# Mutating a minibinder against a peptidase M48 protein

The target is a peptidase M48 domain-containing protein from Oxalobacteraceae.

Target sequence: MNPPVPDRGALVPLPYHAALVGYLRLHEPDVWRWAGARASDGEQRACLRAMLLRDTYRIDPAAHGEVHATLSTAMARLGIAAPATLYQSPGQQMNAALAFVSGEVHIILQGPLLERLAPDELLAVFGHELAHYLLWTRDDGQFLVAERVLNDALAAAGASASHHETYRRYAGM

Starting binder: MSLKEIAKKIKEYLEEGTEESFEEMKKFLEENGLNFPFKNPGEFSNTGLLDEIIEEKDEEDLKDDLILAIATMFEFN

Predicted complex (target, then binder):
């Protein structure tokens, strides 16, 4: 018997996310179908994990207990119960990213984040990346499909503009 | 300013929903020691967690909840 989990992370996607999904499903159904089929490929999960282990350094919980405790706090407060792994990417530019795998949390830290961020700042960084996890797991993954369509479109155009700004401009918002 | 008052003020900025209110919110957060490198409005409205902060009287982790509510509402640079 599984007791109910308190809902401390009840997040409501912003209206532009729903509008984007609706636009793509109505006006770009072939692109939507292709991106959706890619999202359900379980073999991509294994390839992504192998890529992370090859191209990044796993951050050992035993050596970085406080960092992992901060991540666990963020996950508990947001109601996320999943195995989690932290990775360090080489480089000097400070950034963080979520590598999305349904049912697993994979967060990549780039640059000297652990040396430079105060504990509250690190908590915020984890909360931000966990918001992506929550968005992309919602409603049968439709927001993840939308994200993939926009990423493919931006890569083809060579643009670096955010999906949020791009959508707002085209929708006349 | 108490954490509950901060949460109420954040809800006011979100309800206004303009670029001006977003910049005012960033300044307000900075003045209250919650300065995070946010660039744009985020992907969610985390009213559930904000409401819990406002309604809870003796919750021991209110600052962590507030930080997470803020972080889930804005893009990180």
């Amino acid at each position: 018997m599984n007791p109910p989990v308190p809902d401390r992370g009840a997040l409501v996607p912003l209206p532009y996310h729903a509008a984007l999904v609706g636009y793509l499903r109505l006006h770009e159904p072939d692109v939507w179908r292709w991106a959706g089929a890619r999202a359900s490929d379980g073999e991509q999960r294994a390839c992504l994990r192998a890529m992370l282990l090859r191209d990044t350094y796993r951050i050992d919980p035993a050596a970085h207990g406080e960092v992992h405790a901060t991540l666990s706090t963020a996950m508990a407060r947001l109601g996320i119960a999943a195995p989690a792994t932290l990775y360090q990417s080489p480089g000097q530019q400070m950034n963080a990213a979520l590598a999305f795998v349904s049912g697993e949390v994979h967060i990549i830290l780039q640059g000297p984040l652990l040396e430079r961020l105060a504990p509250d700042e690190l908590l915020a960084v984890f909360g931000h990346e966990l918001a992506h996890y929550l968005l992309w797991t919602r409603d049968d993954g439709q927001f993840l499909v939308a994200e993939r369509v926009l990423n493919d479109a931006l890569a083809a155009a060579g643009a670096s503009a955010s999906h949020h700004e791009t959508y707002r401009r085209y929708a006349g918002m | 300013m108490s954490l509950k008052e901060i949460a109420k003020k954040i809800k006011e900025y979100l309800e206004e929903g303009t670029e001006e209110s977003f910049e005012e919110m960033k300044k307000f957060l900075e003045e209250n020691g919650l300065n995070f490198p946010f660039k744009n409005p985020g992907e969610f409205s985390n009213t559930g967690l904000l409401d819990e902060i406002i309604e809870e009287k003796d919750e021991e982790d209110l600052k962590d909840d507030l930080i997470l509510a803020i972080a889930t509402m804005f893009e990180f640079n």

Every structure and outcome here came from a prediction model, and no binding was measured.

1. The first candidate changed a binder loop residue, F36->E, and predicted binding was greatly reduced. The phenylalanine had rested against the target's D120, E121 and A124, while the glutamate found no lasting partner. The likely cost was twofold: a hydrophobic ring was lost, and a negative charge arrived beside acidic residues. The starting design remained the reference, the best so far.

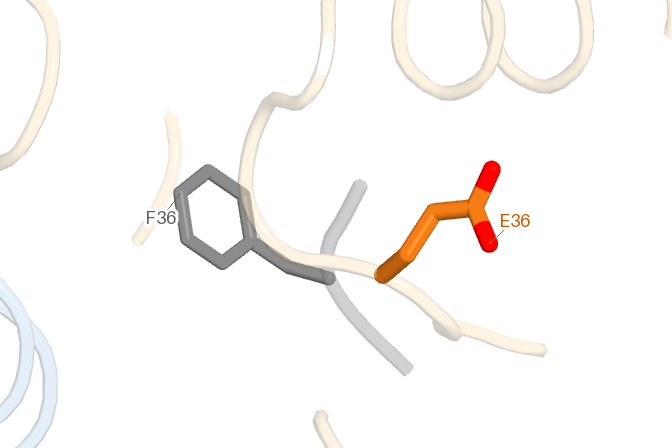
F36->E, with the old binder laid onto the new pose and no target residue near enough to draw; close-ups show old side chains in gray, new ones in orange and target residues in blue. In every panel, a dashed line is a polar contact in that particular model; the text counts only contacts that most of the models share.

2. With F36->Q, F44->G and E59->A together, the candidate ranked far worse, and the model could not place it reliably. E59 had made no steady contact, but F44, on the binder's strand, had lain among target L11, V12, P13, A131, L134, L135 and R138. Removing both aromatic rings probably hurt, though the individual costs could not be separated.

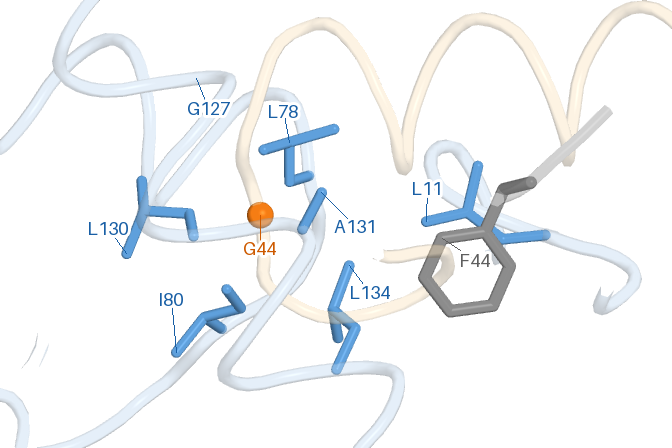
F44->G, laid onto the earlier pose, with target L11, A131 and L134 among its neighbors.

3. P37->F left predicted binding essentially unchanged. The loop proline had no regular partner, and the new ring only grazed target E121, apparently gaining little from its extra surface. The mutation was not kept.

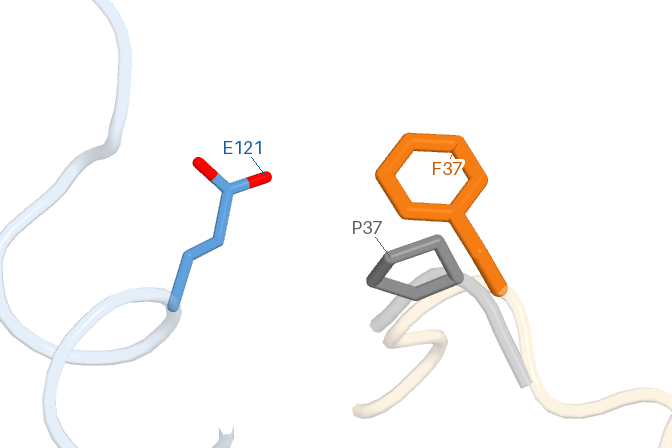
P37->F beside target E121.

4. Combining F36->Y, F44->W and D64->W sent computed binding down. Y36 kept the old contacts and added a hydrogen bond to target D120. W44 reached target F143 but let go of A131 and L134. On the binder's fourth helix, W64 still touched target L123 and removed a negative charge near D120, yet binder K63 lost its salt bridge to that aspartate. The larger rings may have fitted less well, but none was tested alone.

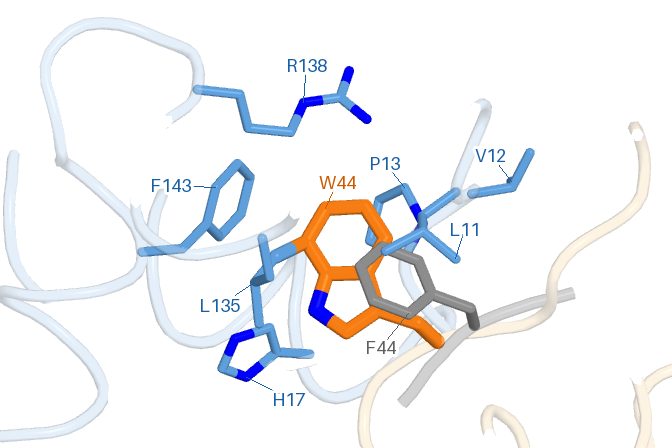
F44->W with target L11, V12, P13, L135, R138 and F143.

5. The candidate carrying L68->V, A71->S and F74->Q came out far behind in the prediction, with no dependable binding position. In the reference, L68 on the fourth helix lay against target A74, R77 and L123, and A71 sat close to A124 and G127. The backbones of A71 and loop residue F74 both hydrogen-bonded to target H128. Shortening the leucine or putting a hydroxyl on the alanine could each have spoiled this close fit.

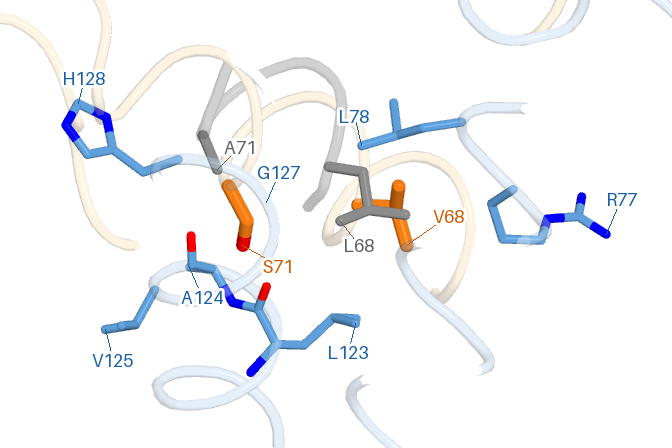
L68->V and A71->S, laid onto the earlier pose, near target R77, L123, A124, G127 and H128.

6. I67->F ranked far worse than the reference, and its placement on the target was uncertain. The isoleucine, also on the fourth helix, had nestled against target D120, L123 and A124. Both side chains are hydrophobic, so shape was the likely problem: a rigid ring may not fit between these helices.

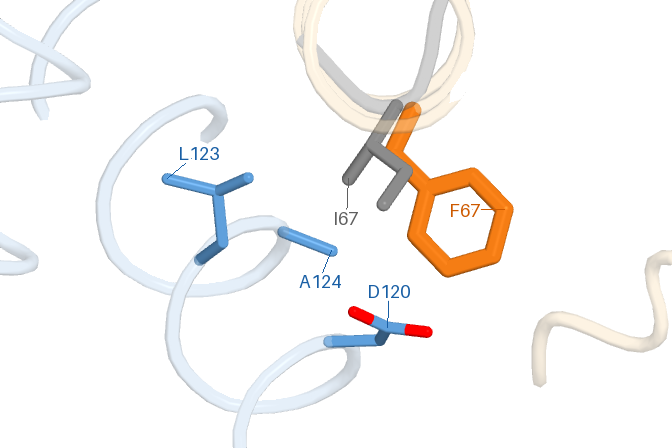
I67->F with target D120, L123 and A124.

7. Predicted binding improved with E43->S, in the loop before the binder's strand. The serine kept the backbone hydrogen bond to target L14 and the contact with H17. It gave up target H132 and L135 and instead hydrogen-bonded to Y16, E147 and H163. Next door, binder F44 left target A131 and gained H17 and F143. A neutral hydroxyl plausibly suited the space near acidic E147 better than a carboxylate would. This became the reference.

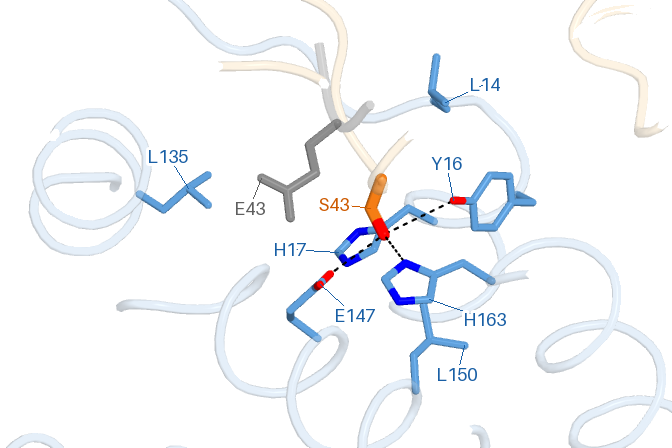
E43->S with target L14, Y16, H17, E147 and H163.

8. Adding P37->F, S43->Y and S45->D gave a candidate that scored below the new reference. F37 reached target L117, and D45 kept the strand's backbone bond to V12. The pose shifted, however, and Y43 faced target H132 and L135, as the original glutamate had. The serine's side-chain hydrogen bonds disappeared, along with F44's contacts to target H17 and F143. That reversal may explain the drop, though which mutation drove it was unclear.

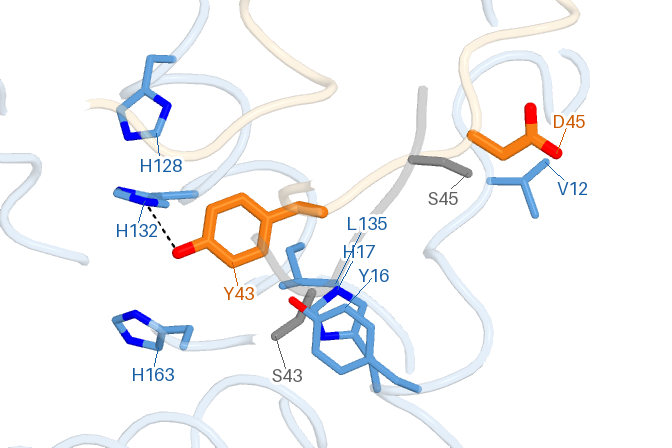
S43->Y and S45->D near target V12, H17, H132 and L135.

9. With L14->A, E75->K and F76->M, computed binding went up. Position 14, on the binder's first helix, only brushed the target before and after. In the terminal loop, K75 removed a negative charge near target E147 but made only faint contacts. F76 had lain against target A124, V125 and H128, whereas the flexible methionine reached M94, N95 and L113 while keeping V125. Binder P37 also gained target L117 and E121, and F38 gained A124. The methionine looked important, but the credit belonged to the set, and all three mutations were carried forward.

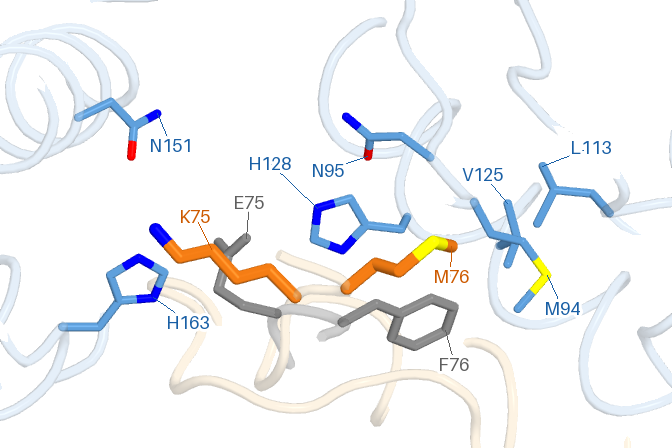
F76->M and E75->K with target M94, N95, L113, V125, H128 and N151.

10. M76->V on its own sharply reduced predicted binding. The valine touched only target H128, abandoning M94, N95, L113 and V125. Farther away, binder P37 lost target L117, S43 lost E147 and F44 lost L144. This isolated the value of position 76 and suggested that a short, branched side chain could not reach the methionine's pocket, despite being hydrophobic.

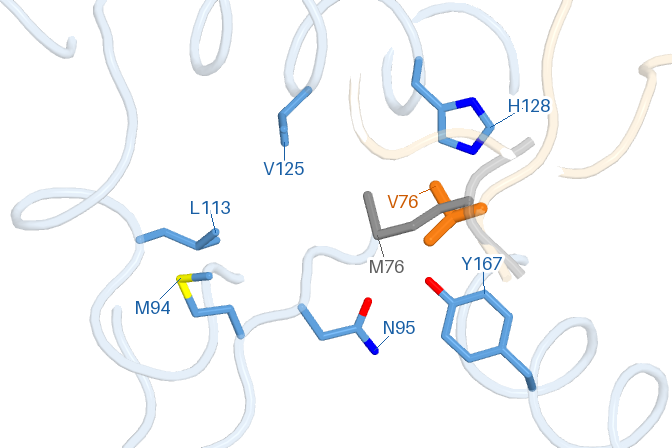
M76->V with target M94, N95, L113, V125 and H128.

11. The next candidate, S45->V, K75->I and M76->F, ranked far below the reference. V45 preserved the backbone bond to target V12, and I75 only skimmed H128. The restored phenylalanine held just V125 of the methionine's partners, and the same distant contacts vanished as with valine at 76. A stiff ring seemed a poor substitute for a flexible chain, although the other mutations may have contributed.

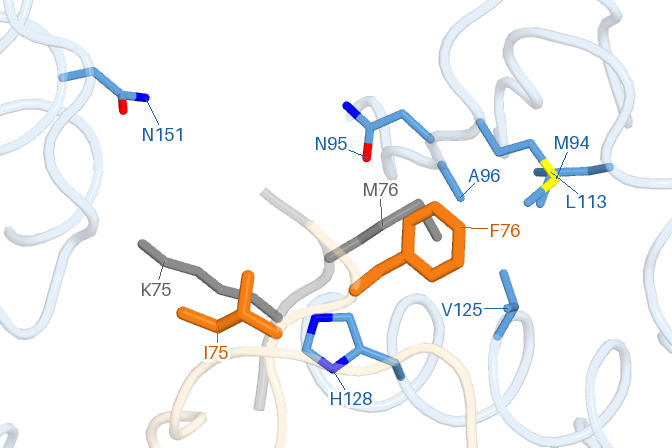
M76->F and K75->I near target M94, N95, L113, V125, H128 and N151.

12. P37->Y, N46->Y and M76->F together fell far behind in the prediction. Y37 lost target L117 and scarcely met E121. On the strand, N46 had hydrogen-bonded to the backbone of target R8 and touched L11, while Y46 engaged A10 and V12 instead. The pose moved, F76 had no lasting contact, and binder S43 lost target H17 and E147. The damage was spread too widely to pin on one mutation.

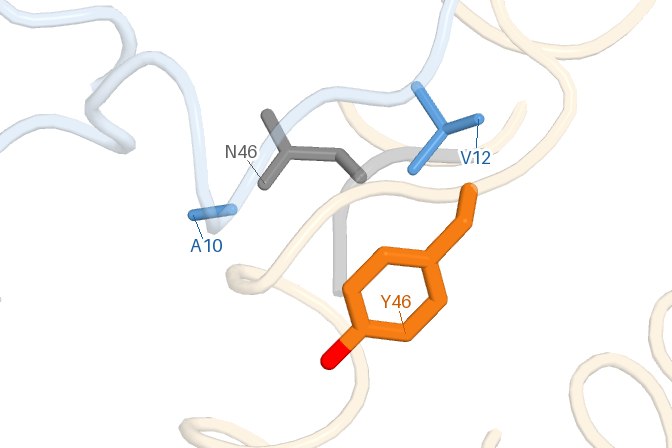
N46->Y, with the old binder laid onto the new pose, beside target A10 and V12.

13. N40->S made no real difference to computed binding. The loop asparagine had only grazed target H164, and the serine made no steady contact, so little seemed to be at stake. The reference stayed as it was.

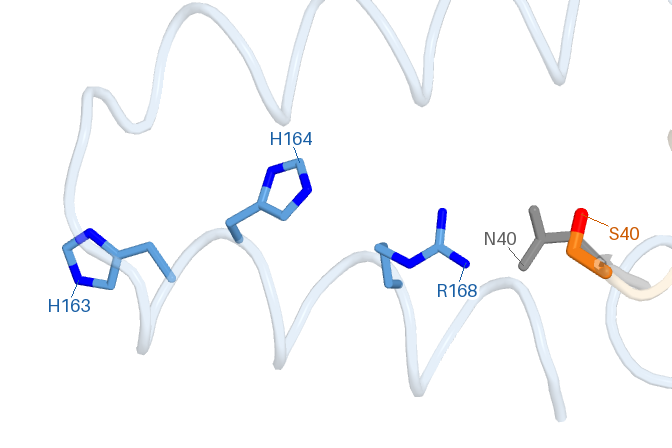
N40->S near target H163, H164 and R168.

14. S43->Y, this time alone, ranked about level with the reference and was not adopted. The tyrosine kept the backbone bond to target L14, lay against Y16, H17, E147 and L150, and hydrogen-bonded to H163. Its added packing may have offset the serine's lost hydrogen bond to E147. Unlike in candidate 8, it stayed on the E147 side, so small size was evidently not required here.

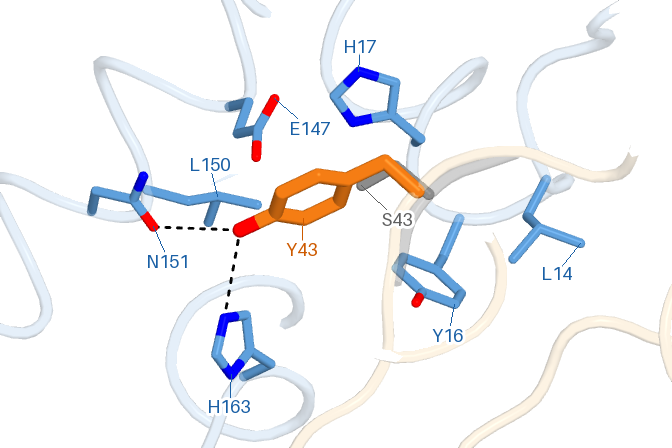
S43->Y with target L14, Y16, H17, E147, L150 and H163.

15. Predicted binding was reduced by P37->Y, S43->T and F44->Q. Y37 hydrogen-bonded to target E121 but lost L117, and T43 lacked the serine's bond to E147. Where F44 had met target V12, P13, H17, L135, F143 and L144, the glutamine touched only L11 and L135. Binder T47 also lost its hydrogen bonds to target A10. A polar amide in a largely hydrophobic site was a plausible cause, though not an isolated one.

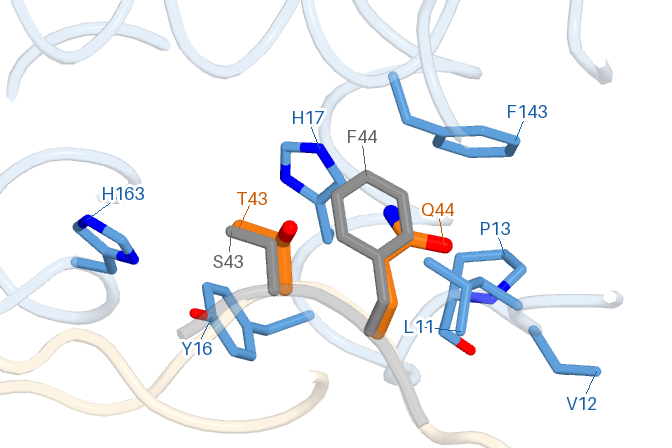
F44->Q and S43->T with target L11, V12, P13, H17 and F143.

16. The candidate with A14->I, D61->F and M76->Q scored below the reference. I14 remained at the fringe of the interface, and F61, on the fourth helix, touched target R77 as the aspartate had. Q76 met only target H128, while binder P37 lost L117 and E121. Glutamine is about as long as methionine, which hinted that the pocket needed hydrophobicity as well as reach.

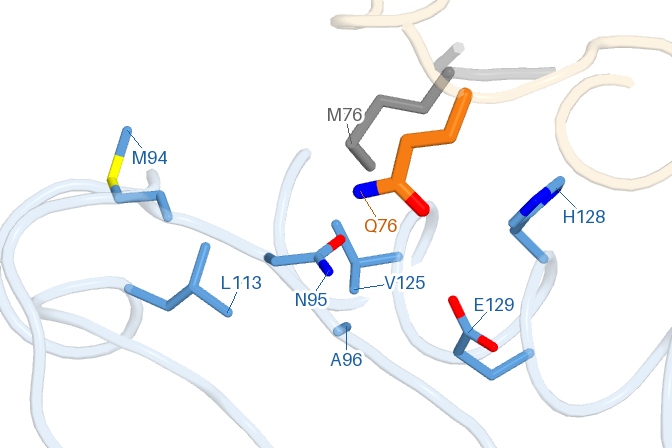
M76->Q with target M94, N95, L113, V125 and H128.

The best design overall was candidate 9, carrying L14->A, E43->S, E75->K and F76->M. It ranked far better than the start, with a confidently predicted interface.

Final binder: MSLKEIAKKIKEYAEEGTEESFEEMKKFLEENGLNFPFKNPGSFSNTGLLDEIIEEKDEEDLKDDLILAIATMFKMN

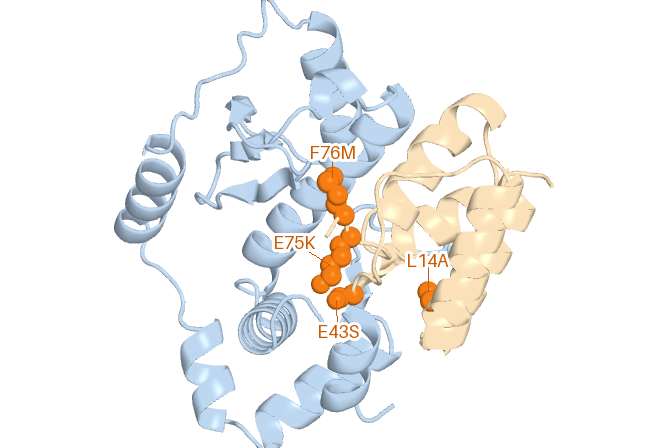
The final complex, with the target in pale blue, the binder in pale orange and the side chains that differ from the start as orange spheres.

The predictions favored a binder with hydrophobic side chains of the right shape at a few sites. Position 76 did best with long, flexible methionine reaching target M94, N95, L113 and V125. Isoleucine suited 67, and phenylalanine suited 36. F44, L68 and A71 also appeared to carry the interface, though they were only changed alongside other residues. At 43, serine or tyrosine offered a neutral hydroxyl near target E147 and H163.

Around these, the modelled binder paired its backbone with target A10, V12 and L14. It also formed salt bridges, never directly tested, including K63 to target D120 and D65 to target R8 and R77. Single changes at 37 and 40 mattered little. The predictions argued against glutamate at 36 or 43, phenylalanine at 67 and valine at 76, and less directly against a ring or amide at 76 or a small or polar residue at 44.